Nanobody mutations against an archaeal signal recognition particle 19 kDa protein

Target sequence: MARREYNDIILWPEYFDSGISRKKGRRVSKELSVTSPSCEDIFNVCRRLSLNPELEKGRAHPSRWYDPKGRVKVMKKFSKSETIIKVAKALSSRKK

Starting nanobody (the binder), numbered sequentially along the chain: EVQLVESGGGLVQAGGSLRLSCVASGITIKNQILAWYRQPPGNERDWVATIAQTQTNPADSVKGRFTVSRDNAKNTLYLQMNSLEPEDTATYYCWDLDTVIWGQGTLVTVSS

Computed backbone of the complex, before any changes:
Amino acid sequence: MARREYNDIILWPEYFDSGISRKKGRRVSKELSVTSPSCEDIFNVCRRLSLNPELEKGRAHPSRWYDPKGRVKVMKKFSKSETIIKVAKALSSRKK
Amino acid sequence: EVQLVESGGGLVQAGGSLRLSCVASGITIKNQILAWYRQPPGNERDWVATIAQTQTNPADSVKGRFTVSRDNAKNTLYLQMNSLEPEDTATYYCWDLDTVIWGQGTLVTVSS
């Protein structure tokens, strides 16, 4: 219980957004990114992947404080880098 | 080359049962996150169920009726479908997260 709380991974919508530059927070290639993903989209994908997500609306990415899009907190089951890639792949695949 | 090959689809009456198989080659499925999706005629592809390690997670629309499982010795993913309804009519696809590979699909038609 306590270890999960201390080891959670934060996922911001900006990480996956094709319209956001890497400087402004994108963490995946444009090929793995999607147009304007919502924190709800990310939450649903994380739930499907059994990452035990928690949705935190009203939070803003530090480099985009003026545009709060929420965030998703997940249980760490993989490294942060692996988690980001897995979520990106699942976000991209739901369209086809 | 990684391939996923679905089978087991067919025509079944409402209330019936059917088991789909997805045989993987080119990867070992033991630790993979795998899922079933379905595409109803004229509609977008919908998520059905995911298996991650030993944990399974079905979509609400199929919870209690469909069970996903895997047999590591046979490198095969299964979807057991019970209490089938006409709304379950679709082409069912197997999907592997890490490779982003889809199978060719297997058609399930549920008649009333």
């Amino acid at each position: 219980m306590a270890r999960r709380e201390y080891n959670d991974i934060i996922l911001w919508p900006e990480y996956f957004d094709s319209g956001i530059s890497r400087k402004k927070g994108r963490r995946v290639s444009k090929e793995l990114s999607v147009t304007s993903p919502s924190c709800e989209d990310i939450f649903n994908v994380c739930r499907r992947l059994s990452l035990n997500p928690e949705l935190e609306k009203g939070r803003a990415h530090p480099s985009r404080w003026y545009d709060p899009k929420g965030r998703v907190k997940v249980m760490k089951k993989f490294s942060k880098s692996e988690t980001i890639i897995k979520v990106a792949k699942a976000l991209s695949s739901r369209k086809k | 080359e990684v391939q996923l090959v679905e089978s087991g689809g067919g025509l079944v009456q409402a209330g019936g049962s059917l088991r789909l198989s997805c045989v993987a080659s080119g990867i070992t499925i033991k630790n993979q996150i795998l899922a079933w999706y379905r595409q109803p005629p004229g509609n977008e592809r919908d998520w059905v169920a995911t298996i991650a390690q030993t944990q399974t997670n079905p979509a609400d629309s199929v919870k209690g009726r469909f069970t996903v499982s895997r047999d590591n010795a046979k490198n095969t993913l299964y979807l057991q479908m019970n209490s089938l309804e006409p709304e379950d009519t679709a082409t069912y696809y197997c999907w592997d997260l890490d490779t982003v590979i889809w199978g060719q699909g297997t058609l399930v038609t549920v008649s009333s």

All structures and binding effects here came from computation, not from measurement.

Step 1. Gln55Leu with Leu97His ranked far worse than the starting baseline, and the binder could no longer be placed reliably. In CDR2, Gln55 had rested on target Ser50 and hydrogen-bonded to target Lys77, a bond that a leucine side chain cannot make. In CDR3, Leu97 had packed against target Leu49, Lys86, Lys89 and Ala90, a patch where polar histidine may have fitted poorly.

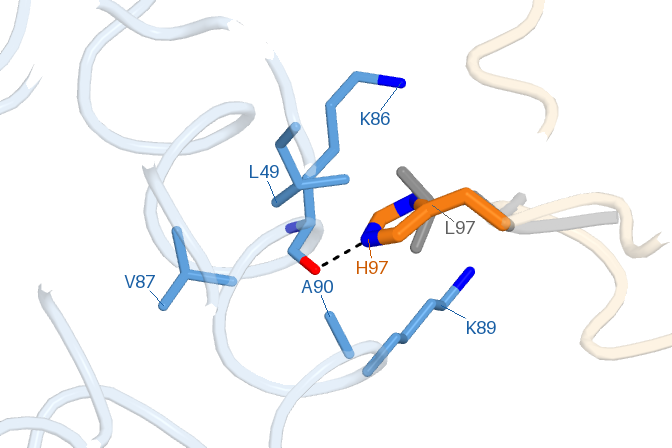
Leu97His beside target Leu49, Lys86, Lys89 and Ala90, with the old side chain gray, the new one orange and target residues blue. These views use one predicted model apiece and draw its polar contacts as dashes; the text counts only contacts that most of the models share.

Step 2. Asn57Tyr, Trp95Tyr and Asp98Gln made the modelled interaction much weaker and left the binding geometry uncertain. Asn57 in CDR2 had hydrogen-bonded to the backbone of target Arg47. In CDR3, Trp95 had covered target Ala90 and Ser93, while Asp98 formed a salt bridge with target Lys86 and a backbone hydrogen bond to target Lys89. Losing that negative charge was one plausible cause.

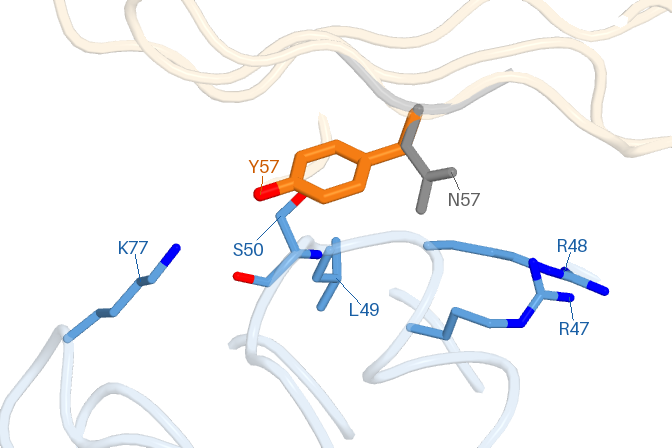
Asn57Tyr, laid onto the baseline pose, near target Arg47, Arg48 and Ser50.

Step 3. The pair Gln55Asp and Asn57Ala was expected to reduce affinity. Asp55 only grazed target Ser50 and Lys77, apparently too short to keep glutamine's hydrogen bond despite a charge that suits lysine. Ala57 lost the bond to the target's Arg47 backbone and merely brushed target Ser50.

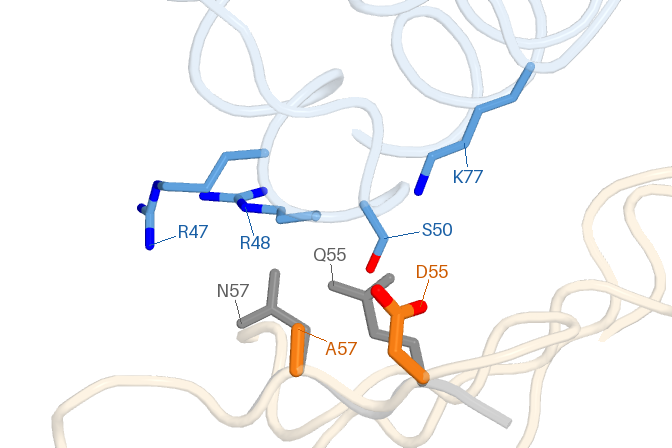
Gln55Asp and Asn57Ala with target Arg47, Arg48, Ser50 and Lys77.

Step 4. With Trp95Ser and Leu97Glu, the design ranked far worse. No dependable complex emerged. Serine offered little to replace the indole over target Ala90 and Ser93, and glutamate put a charge where Leu97 had met target Leu49. The nearby target lysines evidently did not compensate.

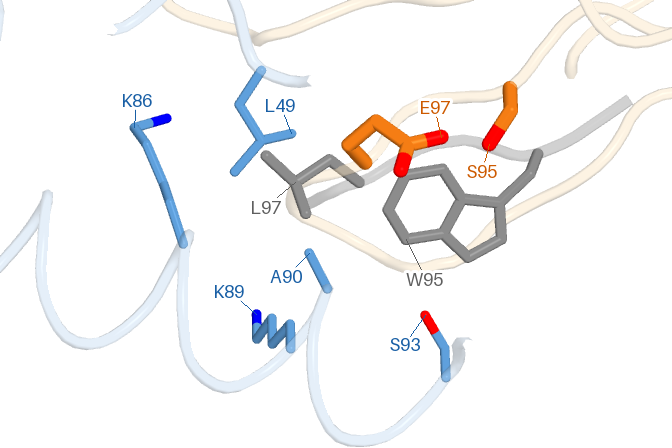
Leu97Glu and Trp95Ser facing target Leu49, Lys86, Lys89, Ala90 and Ser93.

Step 5. Leu97Pro and Asp98Ser were expected to reduce affinity sharply. The binder's position became unclear. Proline removed leucine's reach toward the target and may have distorted CDR3, whose backbone had bonded to target Lys89. Serine could not supply the salt bridge to target Lys86.

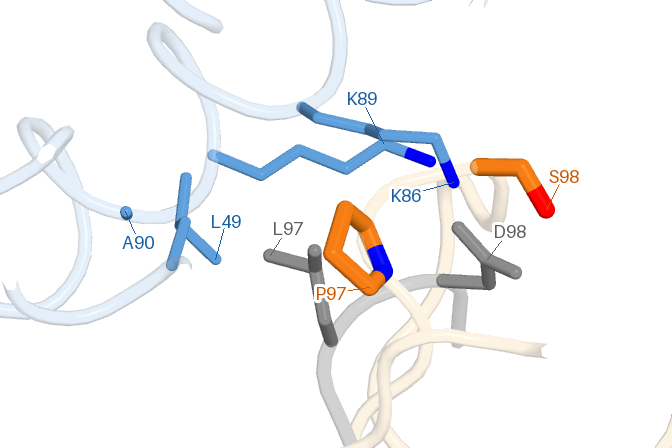
Leu97Pro and Asp98Ser next to target Leu49, Lys86, Lys89 and Ala90.

Step 6. After Trp95Leu and Leu97Thr, the modelled interaction was far weaker, with no trustworthy docking. Both side chains shrank, which probably left too little nonpolar surface against the target's helical residues Lys86, Lys89, Ala90 and Ser93.

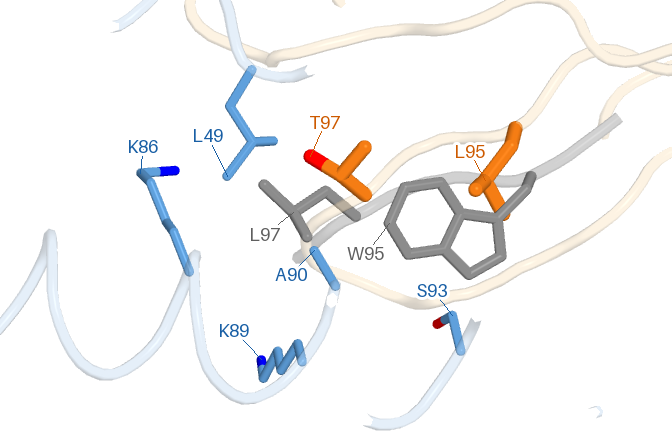
Leu97Thr and Trp95Leu alongside target Leu49, Lys86, Lys89, Ala90 and Ser93.

Step 7. Asn57Asp plus Trp95Phe ranked far below the baseline, and the complex was poorly defined. Aspartate lacks asparagine's amide hydrogens, which may have mattered for the bond to the target's Arg47 backbone. Phenylalanine kept an aromatic ring but offered target Ala90 and Ser93 a smaller one. Either change could have been responsible.

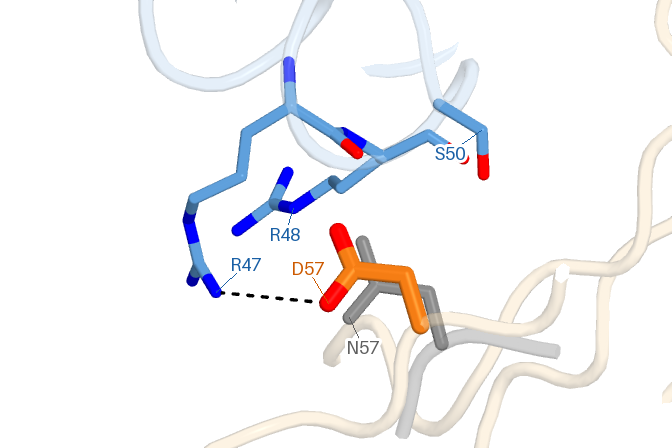
Asn57Asp near target Arg47, Arg48 and Ser50.

Step 8. Asn57Thr and Val100Ser ranked better and became the new baseline. Thr57 hydrogen-bonded to target Ser50 in place of the Arg47 backbone. In CDR3, Ser100 kept only faint contact with target Lys89, against which valine had packed. Elsewhere, binder Tyr37 gained a hydrogen bond to target Ser93. The new bonds may have outweighed the lost contacts, though neither mutation was tested alone.

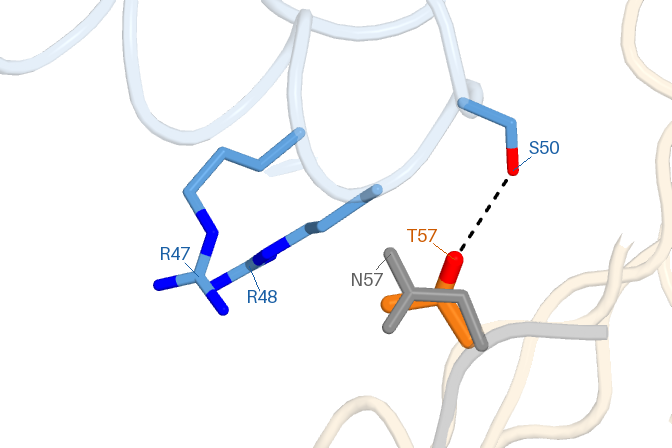
Asn57Thr with target Arg47, Arg48 and Ser50.

Step 9. Combining Ile33Val, Gln55Ser and Ser100Thr was expected to reduce affinity greatly. Ile33 in CDR1 had packed against target Phe78, but the shorter valine only skimmed Phe78 and Leu49. Ser55 hydrogen-bonded to target Ser50 and gave up target Lys77, and binder Tyr37 lost its bond to target Ser93. Thr100 did pack against target Lys89, seemingly too little to offset these losses.

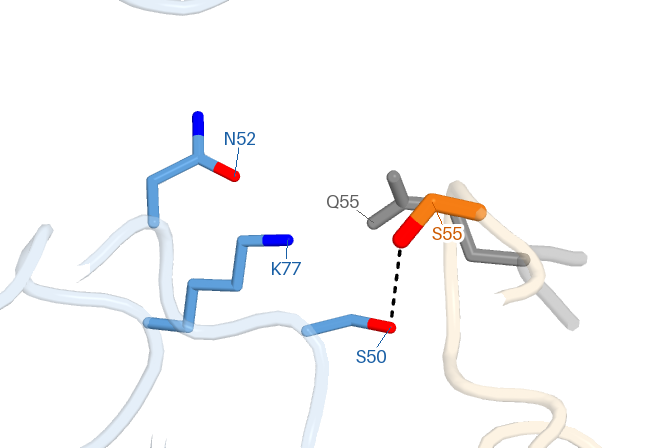
Gln55Ser among target Ser50, Asn52 and Lys77.

Step 10. Ile33Asn and Ala52Arg weakened the modelled interaction severely, leaving no credible placement. Asparagine set a polar amide where isoleucine had met target Phe78. Ala52 in CDR2 had lain just within reach of target Leu49 and Ser50, and a long, charged arginine may have been too much for that space.

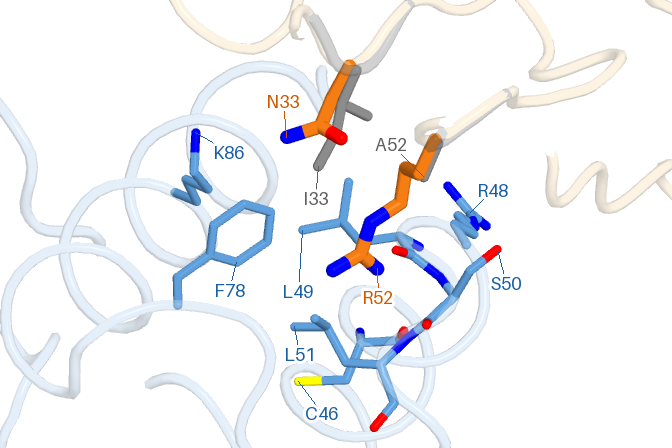
Ala52Arg and Ile33Asn, laid onto the baseline pose, near target Arg48, Leu49, Ser50, Phe78 and Lys86.

Step 11. The design carrying Gln55Asn and Asp98Ser ranked far worse. Its orientation on the target was unresolved. Asparagine kept the amide but shortened its reach toward target Lys77, while serine removed the charge paired with target Lys86. Links to both lysines were therefore probably compromised.

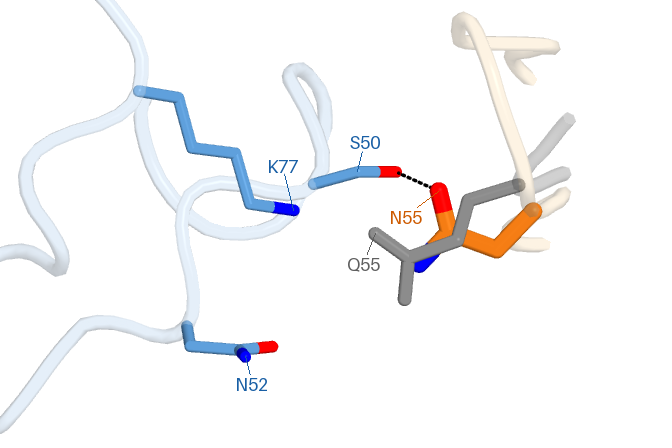
Gln55Asn beside target Ser50, Asn52 and Lys77.

Step 12. Thr50Arg with Thr57Asn was expected to cause a large drop in affinity, and no reliable arrangement was found. Binder Thr50 in CDR2 had packed against target Arg48 and hydrogen-bonded to its backbone, so arginine brought bulk and like charge to a close contact. Thr57 had bonded to target Ser50. Since the starting design had docked with Asn57, Thr50Arg was the likelier cause.

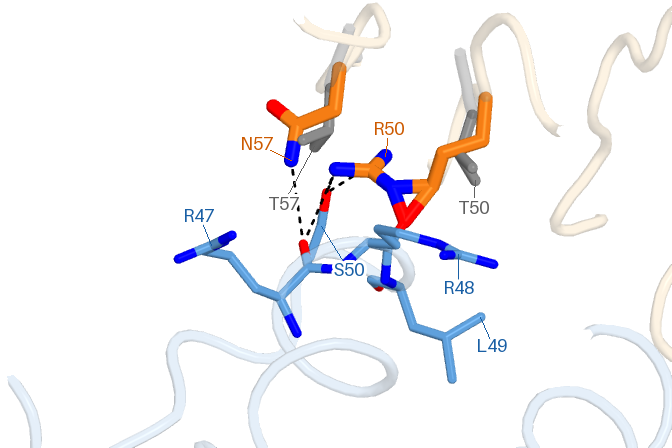
Thr50Arg and Thr57Asn facing target Arg47, Arg48, Leu49 and Ser50.

Step 13. Thr57Ser, Asp98Ser and Ser100His together gave a much weaker modelled interaction. The binder had no well-defined seat. Ser57 retained a hydroxyl that could in principle bond to target Ser50, but Ser98 lacked the charge for target Lys86, and His100 added a ring beside target Lys89. Their effects could not be separated.

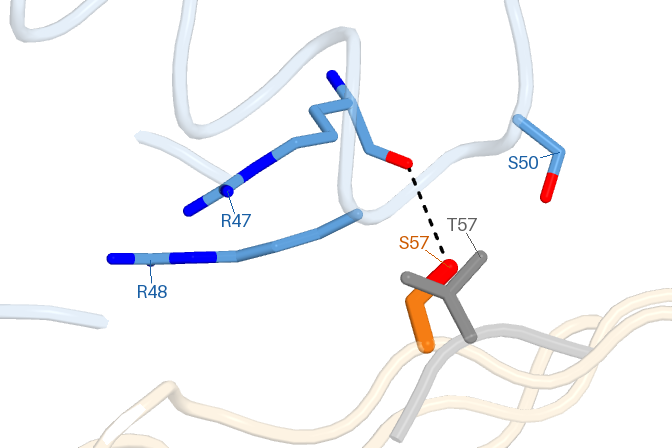
Thr57Ser near target Arg47, Arg48 and Ser50.

Step 14. Ile33Trp, Gln55Glu and Trp95Ile ranked far worse, without a convincing complex. Tryptophan may have crowded target Phe78, while isoleucine could not match the broad ring that had covered target Ala90 and Ser93. Glutamate had the length and charge to suit target Lys77, but any benefit was hidden in this combination.

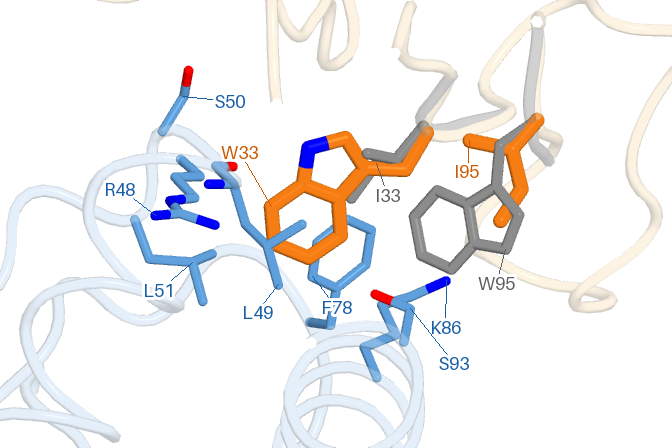
Ile33Trp and Trp95Ile, laid onto the baseline pose, with target Leu49, Phe78, Lys86 and Ser93.

Step 15. For Thr57Ser and Asp98Tyr, the expected affinity fell steeply and the docking was again uncertain. Serine dropped threonine's methyl group near target Ser50, and tyrosine replaced the partner of target Lys86 with a bulky, neutral ring. This fitted a need for negative charge at binder position 98, although a cost from Ser57 remained possible.

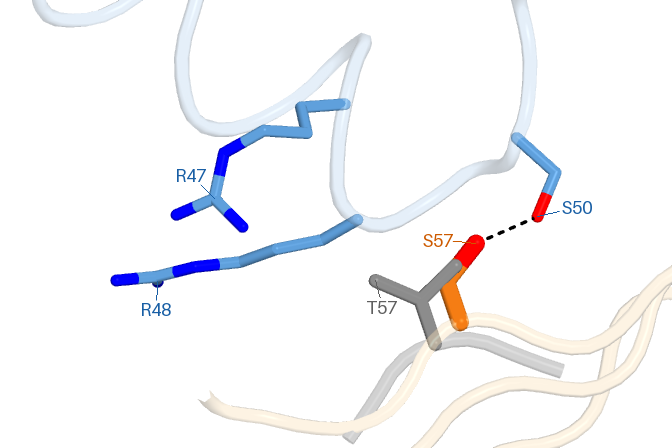
Thr57Ser alongside target Arg47, Arg48 and Ser50.

Step 16. Ala52Val and Gln53Gly made the modelled interaction stronger, and both were carried into the baseline. Val52 packed against target Leu49 and Ser50, which alanine had hardly reached, suggesting that a modest hydrophobic group filled a gap. Position 53, also in CDR2, had no persistent target contact before or after, though glycine may have helped the loop adjust. Binder Leu97 lost its packing against target Ala90.

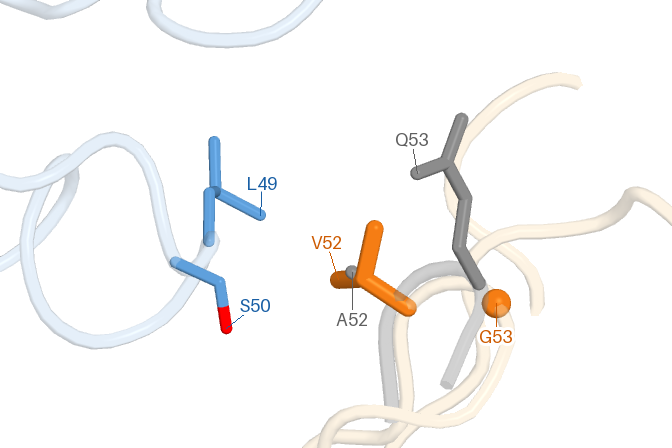
Ala52Val and Gln53Gly next to target Leu49 and Ser50.

Step 17. Thr57Asn with Leu97Tyr ranked far worse and could not be positioned with confidence. Asparagine replaced the threonine bonded to target Ser50, but it had been tolerated in the starting design. Suspicion thus fell more on tyrosine, whose rigid ring may not have fitted leucine's place among target Leu49, Lys86 and Lys89.

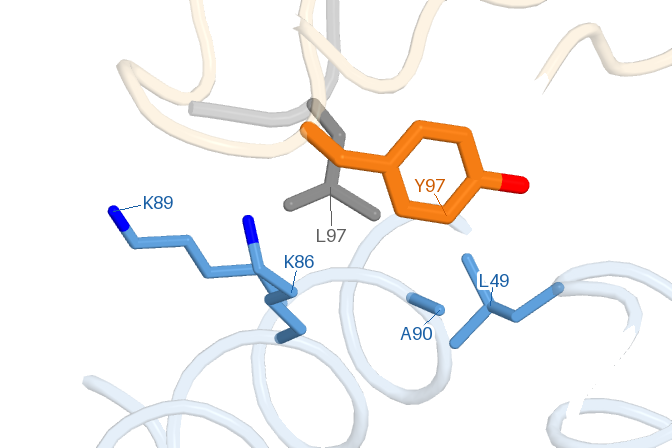
Leu97Tyr with target Leu49, Lys86, Lys89 and Ala90.

Step 18. Lys30Ser and Asn31Gly left the ranking about the same, so the baseline stood. Neither CDR1 position made lasting contact with the target before or after, consistent with these side chains contributing little to the interface.

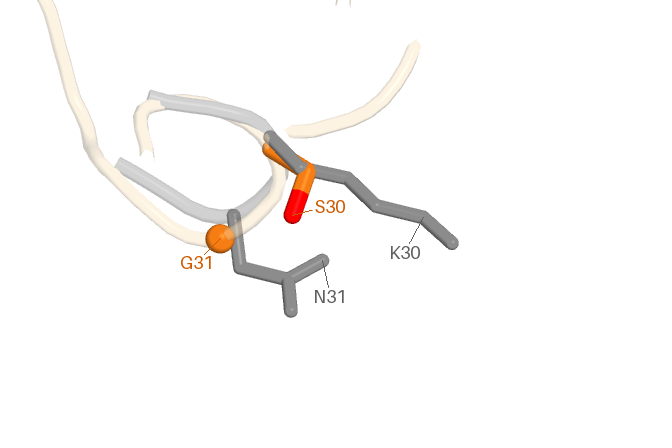
Lys30Ser and Asn31Gly, with no target residue close enough to be drawn.

Step 19. Asn31Gly, Pro58Tyr and Thr99Ala were expected to enhance affinity, and all were kept. None of these positions, in CDR1, CDR2 and CDR3 respectively, touched the target consistently in either form. Elsewhere, binder Ile33 gained packing against target Leu49 while Leu97 lost it, and Thr57 now packed against target Arg48 and hydrogen-bonded to its backbone. Removing the proline next to Thr57 may have let the loop settle differently, but direct contacts did not explain the gain.

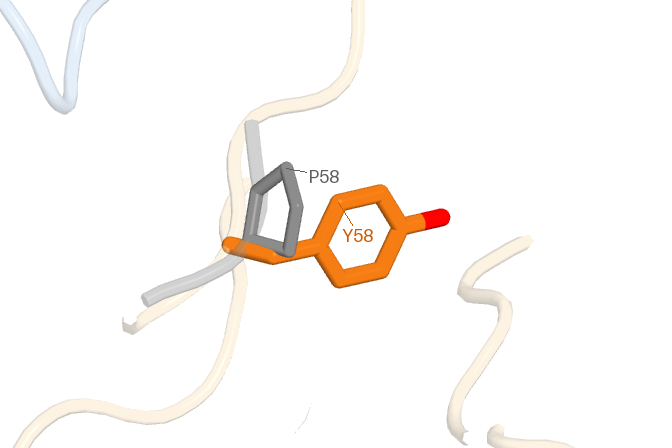
Pro58Tyr, with no target residue near enough to be shown.

The design from step 19 was the best overall, ranking far better than the start with a confidently predicted interface. It carried Asn31Gly, Ala52Val, Gln53Gly, Asn57Thr, Pro58Tyr, Thr99Ala and Val100Ser.

Final sequence: EVQLVESGGGLVQAGGSLRLSCVASGITIKGQILAWYRQPPGNERDWVATIVGTQTTYADSVKGRFTVSRDNAKNTLYLQMNSLEPEDTATYYCWDLDASIWGQGTLVTVSS

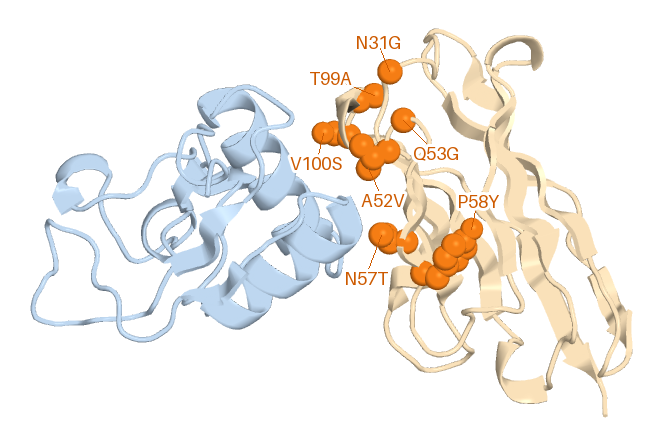
The whole final complex, with the target pale blue, the binder pale orange and side chains that differ from the start as orange spheres.

Against the target's helical stretch from Lys86 to Ser93, the predictions favored a large aromatic Trp95 over Lys89, Ala90 and Ser93, an aliphatic Leu97 against Lys86, Lys89 and Ala90, and an acidic Asp98 paired with Lys86. In the final model, binder Ser100 also hydrogen-bonded to target Lys89, while framework Tyr37 bonded to target Ser93 and Trp102 packed against it.

Around target Leu49 and Phe78, they favored branched hydrophobic side chains of moderate size, with Ile33 reaching both and Val52 meeting Leu49. Target Arg48 was covered by binder Trp47, Thr50 and Thr57, the last also bonding to its backbone. Binder Gln55 supplied a polar side chain long enough to rest on target Ser50 and bond to target Lys77.

The predictions disfavored designs that shrank Trp95 or Gln55, replaced Leu97 or Ile33, neutralized Asp98, or put arginine at binder position 50 or 52. Because every step combined mutations, these individual preferences remained inferences. The predicted gains came from keeping those anchors and adjusting the residues around them.